The target is pectate lyase from Chitinophaga sp. CF418, possibly a single domain of the full protein.

Target sequence: MGDGSQAEDQKPIFRLENGAVLKNVKIGAPGCDGVHVYGNATLENVQWPDVGEDAMTLKSKGTVTLTNCVAQKAYDKILQINADGTIILNNFKATTFGKVLRTNGSGQYAVTVTINGGTFSGGTNIVCTESVNLRVRYRNITTSSVTKLWEVPNSSQVSTY

Starting minibinder sequence: MKLFFDLNGVILDGDEAVNEVSTDEKAEIEVIPHKDYDLVKVEKKFIDGIYHYNFYFKKKEKQ

All structures and effects on binding described here are computed, and none has been tested by experiment.

The first candidate is F4L/G9L. In the starting binder, F4 lies in the first strand and makes a backbone hydrogen bond with target R15, while G9, in the following loop, bonds through its backbone to target G28 and A29. Predicted affinity falls, and the starting design remains the parent sequence. The variant cannot be placed reliably on the target, so its contacts are unknown. Leucine may crowd a close backbone approach that glycine allows, or the ring at position 4 may be missed; the pair does not separate these possibilities.

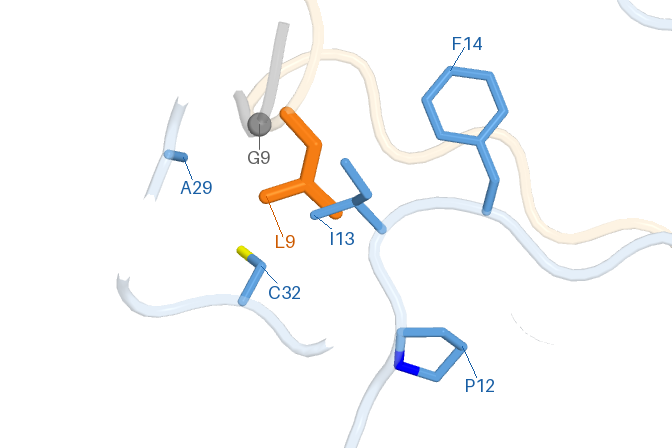
G9L near target P12, I13, F14, A29 and C32, with the variant laid onto the earlier design's pose, the old side chain in gray, the new one in orange and target residues in blue. The close-ups each come from a single predicted structure, whose polar contacts are dashed; some don't hold up in repeat predictions, and the text doesn't count them.

T23K changes a threonine in the binder's second strand that rests against target A20. Predicted affinity decreases, and the substitution is dropped. No dependable binding arrangement emerges. A compact, branched threonine suits both a strand and a small nonpolar neighbor, and a long, charged lysine probably fits that setting less well.

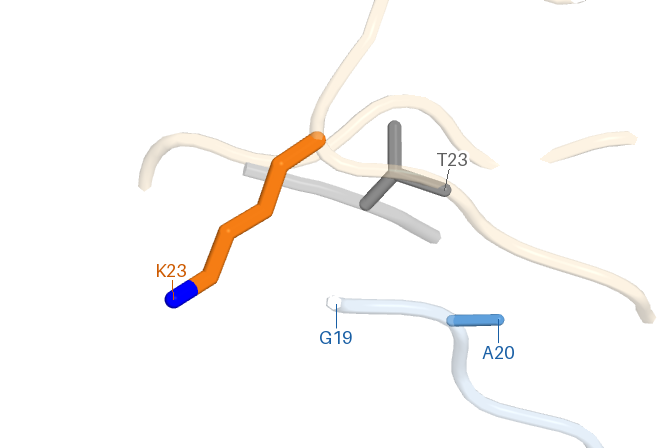
T23K beside target G19 and A20.

One residue further along, D24E lengthens an acidic loop side chain that only grazes target N18. Predicted affinity is essentially unchanged, so the parent sequence stays. The glutamate brushes target G19 instead, and binder F4 picks up side-chain contact with target R15. Keeping the same charge at the edge of the interface appears to matter little.

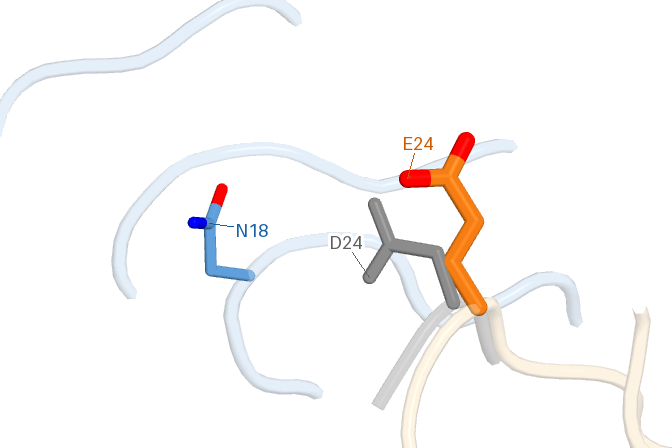
D24E with target N18.

The next candidate, L3I/F4Y, alters two neighbors in the first strand. Binder L3 lies against target L16, E17 and A20, and F4 supplies the backbone bond to target R15. Predicted affinity falls and neither substitution is kept. The model finds no convincing placement for this binder. Isoleucine branches closer to the backbone than leucine, and tyrosine adds a polar hydroxyl, so either could disturb a close fit despite looking conservative.

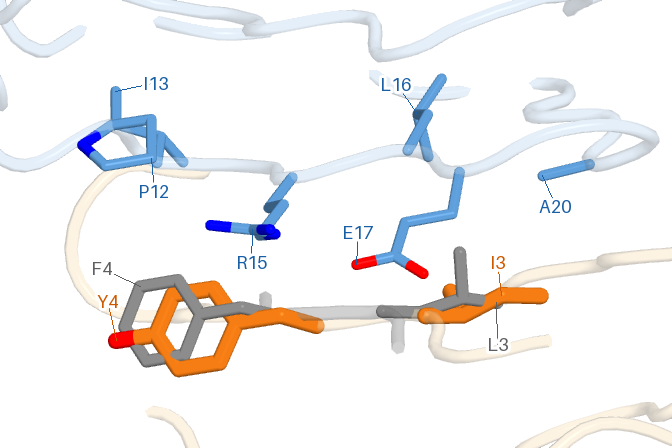
L3I/F4Y among target P12, I13, R15, L16, E17 and A20.

D6L replaces a binder aspartate in the first strand that both hydrogen bonds to the backbone of target I13 and leans against that residue. The result is a decrease in predicted affinity, and D6 stays. With the binding geometry now uncertain, no new contacts can be assigned. Leucine might seem a natural partner for isoleucine, but the loss suggests that aspartate contributes something a hydrophobic side chain cannot, perhaps its charge.

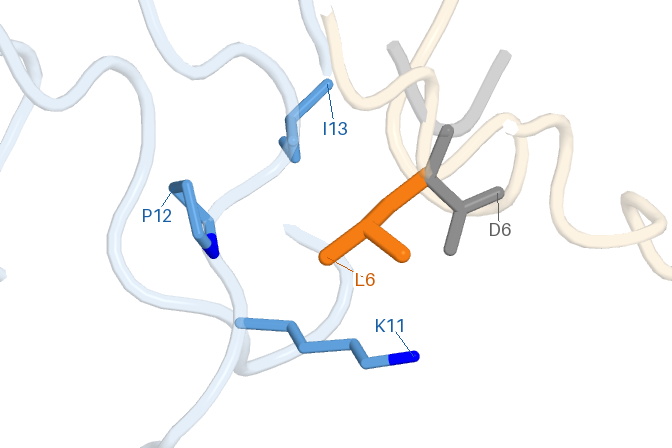
D6L near target K11, P12 and I13.

K2D/D6S pairs another substitution of that aspartate, the partner of target I13, with a charge reversal at binder K2, which lightly contacts target R15 and E17. Predicted affinity decreases here too, leaving the parent sequence as it was. The complex is too uncertain to interpret. An aspartate at position 2 could be repelled by target E17, and serine removes the charge at position 6, but neither can be singled out.

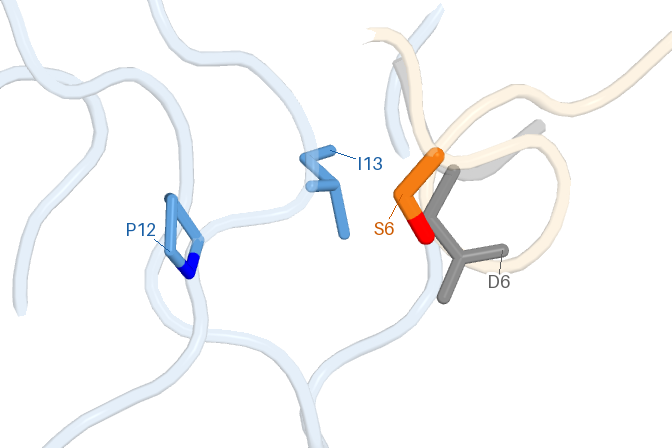
D6S near target P12 and I13, with the variant laid onto the earlier design's pose.

In F5L/L7T, both substitutions affect binder residues that meet target F14: F5 from the first strand, where it also reaches target L16, and L7 from the loop. Predicted affinity falls, and the pair is set aside. The variant has no well-defined position on the target. Both replacements are smaller and threonine is more polar, so together they plausibly leave this hydrophobic patch less well covered.

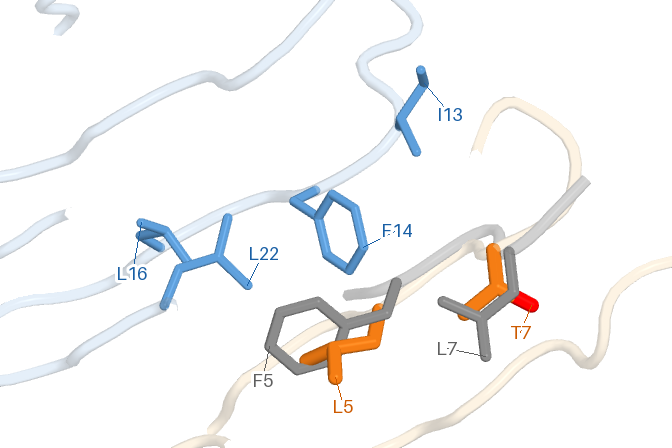
F5L/L7T with target I13, F14, L16 and L22.

D24K reverses the charge of the binder loop residue that skims target N18. Predicted affinity rises, and this candidate becomes the parent sequence. The lysine makes no persistent contact with the target, so direct contacts do not explain the gain. Since glutamate here made little difference, charge may matter more than length, perhaps through longer-range electrostatics or an effect on the binder's own loop.

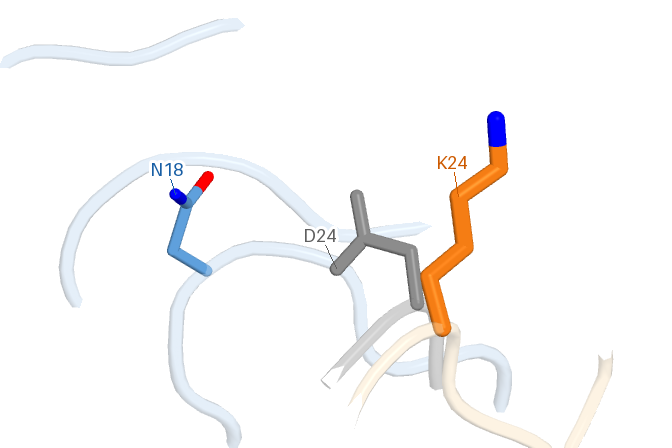
D24K with target N18.

On this new background, K2R exchanges one basic side chain for another where the binder makes glancing contact with target R15 and E17. Predicted affinity holds about level, and the substitution is not carried forward. Arginine touches the same residues just as lightly. With charge and contacts preserved, the two side chains seem interchangeable in this setting.

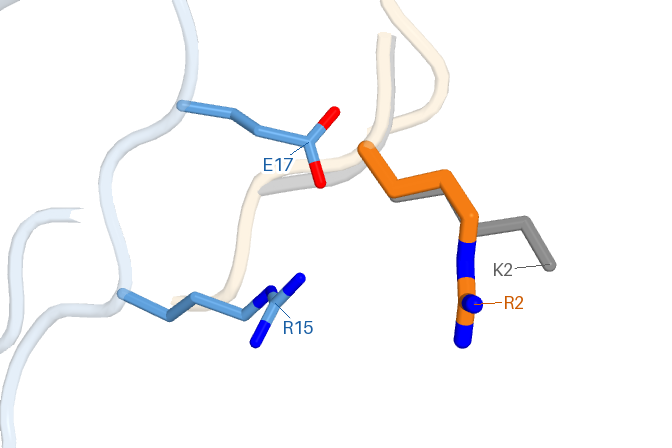
K2R beside target R15 and E17.

F5Y adds a hydroxyl to the binder ring that sits against target F14. Predicted affinity falls sharply, so F5 is retained. The model no longer settles on a trustworthy complex. A hydroxyl in a tight nonpolar site needs both room and a hydrogen-bond partner, and the size of the loss suggests that this site is closely matched to phenylalanine.

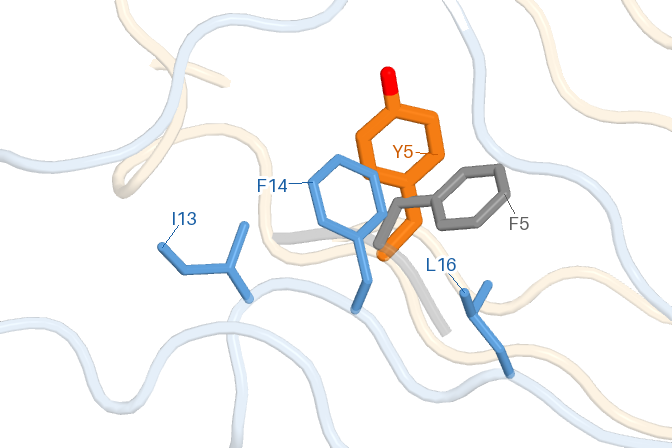
F5Y near target I13, F14 and L16.

The candidate E20K reverses a charge in the binder's second strand. In the parent sequence, E20 makes a backbone hydrogen bond with target K23 and also hydrogen bonds to target N24. Predicted affinity decreases and the glutamate stays. How the variant would dock is unclear. Lysine cannot accept hydrogen bonds as a carboxylate does, and it would put positive charge near target K23, so the benefit of an acid-to-lysine swap seems to depend on location.

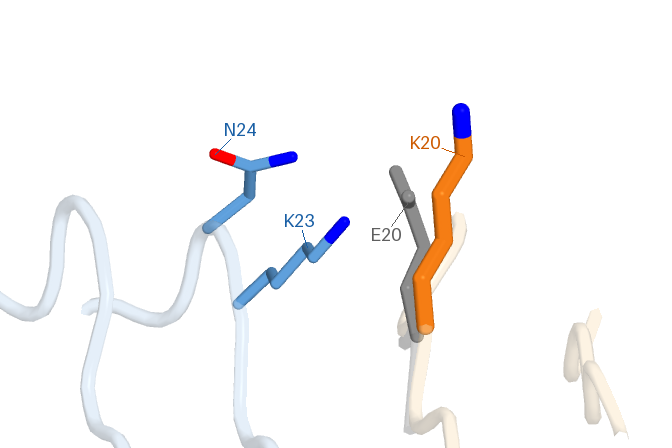
E20K with target K23 and N24.

V10A trims a binder loop residue that nestles against target F14 and V25. This lowers predicted affinity, and the parent sequence is unchanged. The alanine loses the contact with F14 and only skims target V25, K26 and I27, although binder F5 regains contact with target L16. Valine's extra methyl groups probably fill space on the hydrophobic patch that alanine leaves open.

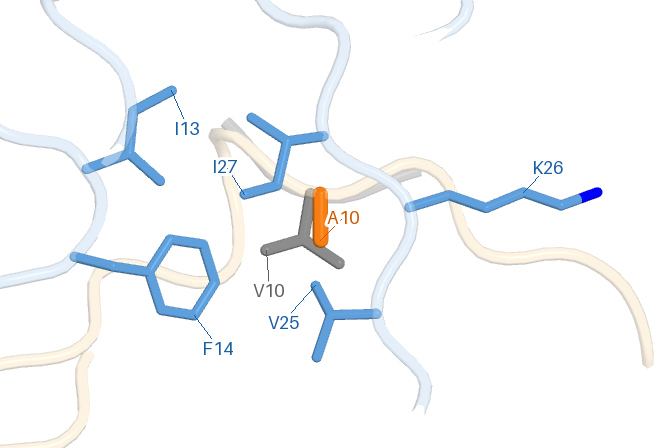
V10A among target I13, F14, V25, K26 and I27.

N19I acts on the binder's second strand, where the asparagine sits loosely beside target F14, L22 and V25. Predicted affinity increases, and N19I joins D24K in the parent sequence. The isoleucine makes firm contact with target V25, while binder V10 gives up its own contact with that residue. The likely advantage is that a polar amide among nonpolar neighbors gives way to a hydrophobic side chain that also favors strand structure.

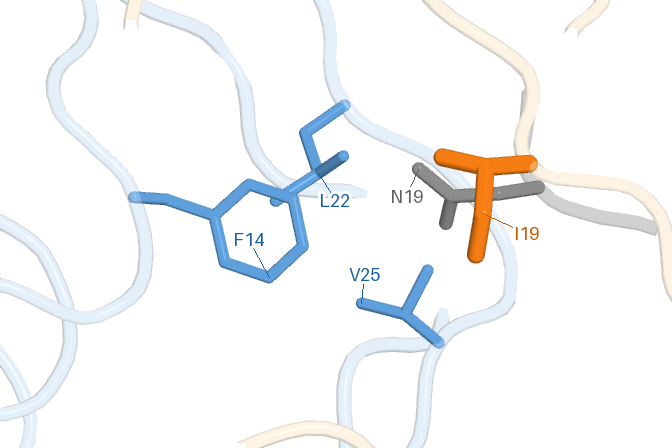
N19I with target F14, L22 and V25.

V21I adds a carbon to a nearby binder strand residue that has only slight contact with target V21 and L22. Predicted affinity rises again, and the substitution is carried forward. The new isoleucine is still only marginally in touch with those residues, but binder I19 now rests against target F14. The benefit may therefore be indirect, with the larger side chain helping to seat its neighbor on the patch.

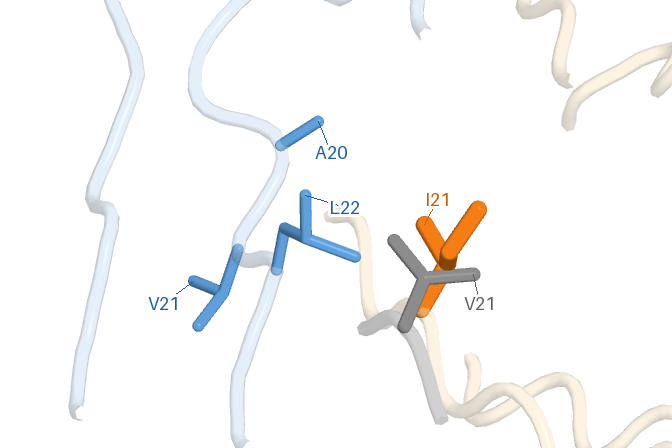
Binder V21I beside target A20, V21 and L22.

F5L, now made alone, replaces the binder's aromatic partner for target F14 with an aliphatic one. There is a large decrease in predicted affinity, and the candidate is discarded. Leucine still contacts F14, but binder I19 loses its hold on that residue and binder L3 loses target A20. New contacts do not compensate: binder K2 gains a backbone hydrogen bond to target E17, while binder D6 and I21 settle against target I13 and L22, respectively. Taken with F5Y, this suggests that the site needs phenylalanine's flat, wholly nonpolar ring, and that hydrophobicity alone is insufficient.

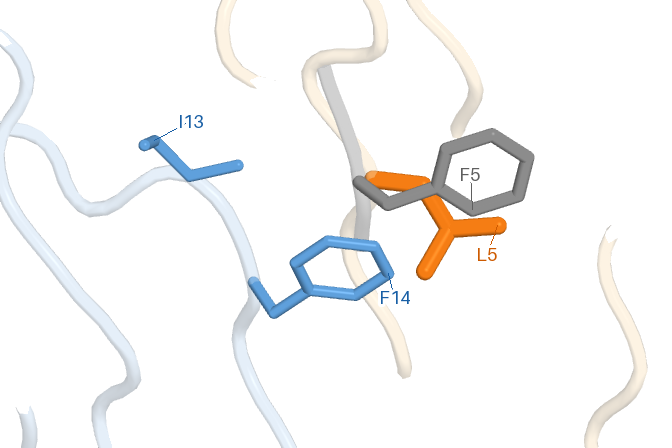
F5L with target I13 and F14.

D6N keeps the size of the binder aspartate whose backbone pairs with target I13, but removes its charge. Predicted affinity falls steeply, and D6 is kept. The backbone bond survives and binder K2 gains one to target E17, yet binder L3 separates from target A20 and binder I19 from target F14. Every replacement tried at position 6 removes the carboxylate and accompanies a loss, which points to a role for the negative charge. The contacts reveal no charged partner, so that role remains an inference.

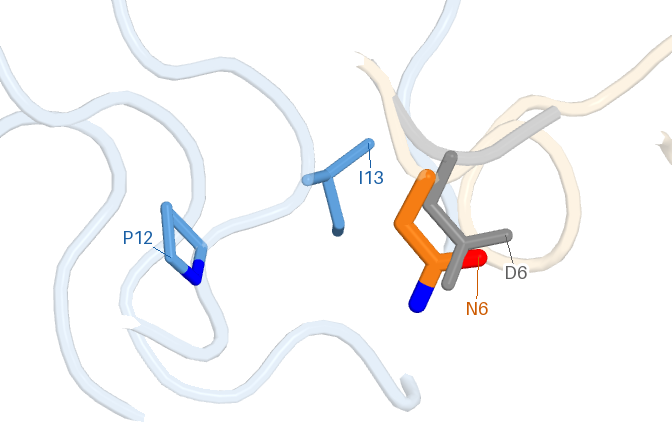
D6N near target P12 and I13.

M1R/K2R changes the start of the binder's first strand, where M1 lies against target E17 and N18, and K2 grazes target R15 and E17. Predicted affinity increases, and both substitutions enter the parent sequence. R1 forms a backbone hydrogen bond to target E17 in place of the methionine's packing, and R2 forms backbone bonds to target R15 and E17. The gain comes despite R2 approaching the like charge of target R15 and binder L3 losing target A20. Better anchoring of the strand's end is a plausible cause, perhaps helped by attraction to acidic E17. K2R alone made little difference on an earlier parent sequence, but M1R is never tested alone, so the credit stays with the pair.

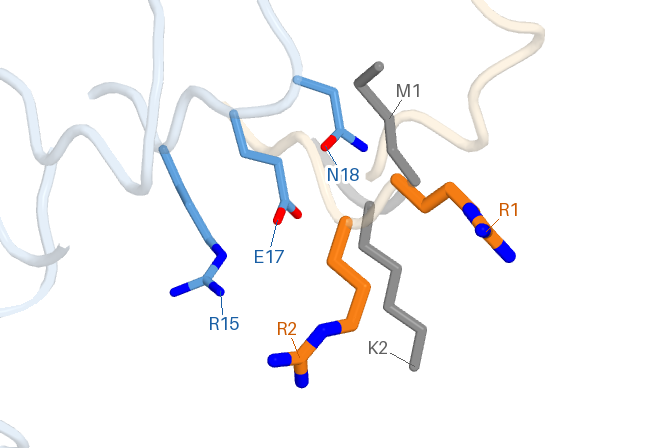
M1R/K2R with target R15, E17 and N18.

The best design overall carries M1R/K2R/N19I/V21I/D24K. Its predicted affinity is far higher than that of the starting binder, and its interface is modeled with confidence.

Final sequence: RRLFFDLNGVILDGDEAVIEISTKEKAEIEVIPHKDYDLVKVEKKFIDGIYHYNFYFKKKEKQ

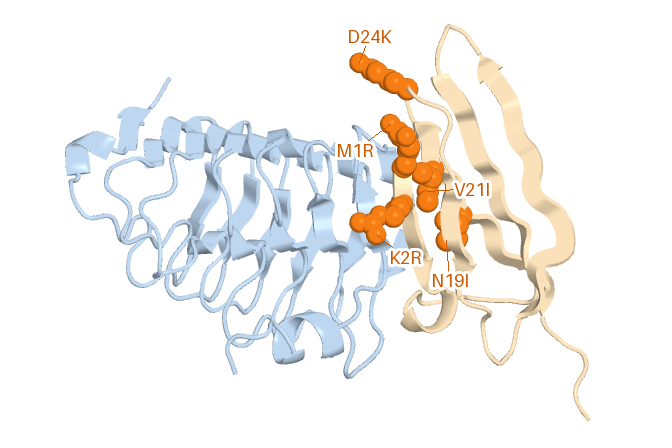
The whole final complex, with the target in pale blue, the binder in pale orange and the side chains that differ from the start as orange spheres.

For this target, the predictions favor a binder that combines backbone pairing with a closely fitted hydrophobic cluster. Binder R1, R2, F4 and D6 hydrogen bond along the target stretch from I13 to E17. In the loop, binder G9 and I11 bond to target G28 and K26, and in the second strand binder S22 bonds to target V21. The cluster centers on target F14, which is best served by phenylalanine at binder position 5, valine at 10 and isoleucine at 19, with isoleucine at 21 apparently lending support. Around it, binder L3 covers target L16, F4 meets target P12 and R15, I11 lies across target K26, I27, G28 and P49, and the compact T23 sits against target A20.

Charge preferences are local: the models favor aspartate at binder position 6, glutamate at 20, lysine at 24 and arginines together at 1 and 2. They argue most strongly against tyrosine or leucine at position 5 and against neutralizing D6, and also against shrinking V10 or placing lysine at 20 or 23. Binder L3, F4, L7 and G9 are reasonable to preserve, though they are changed only in pairs, so their individual requirements are less certain.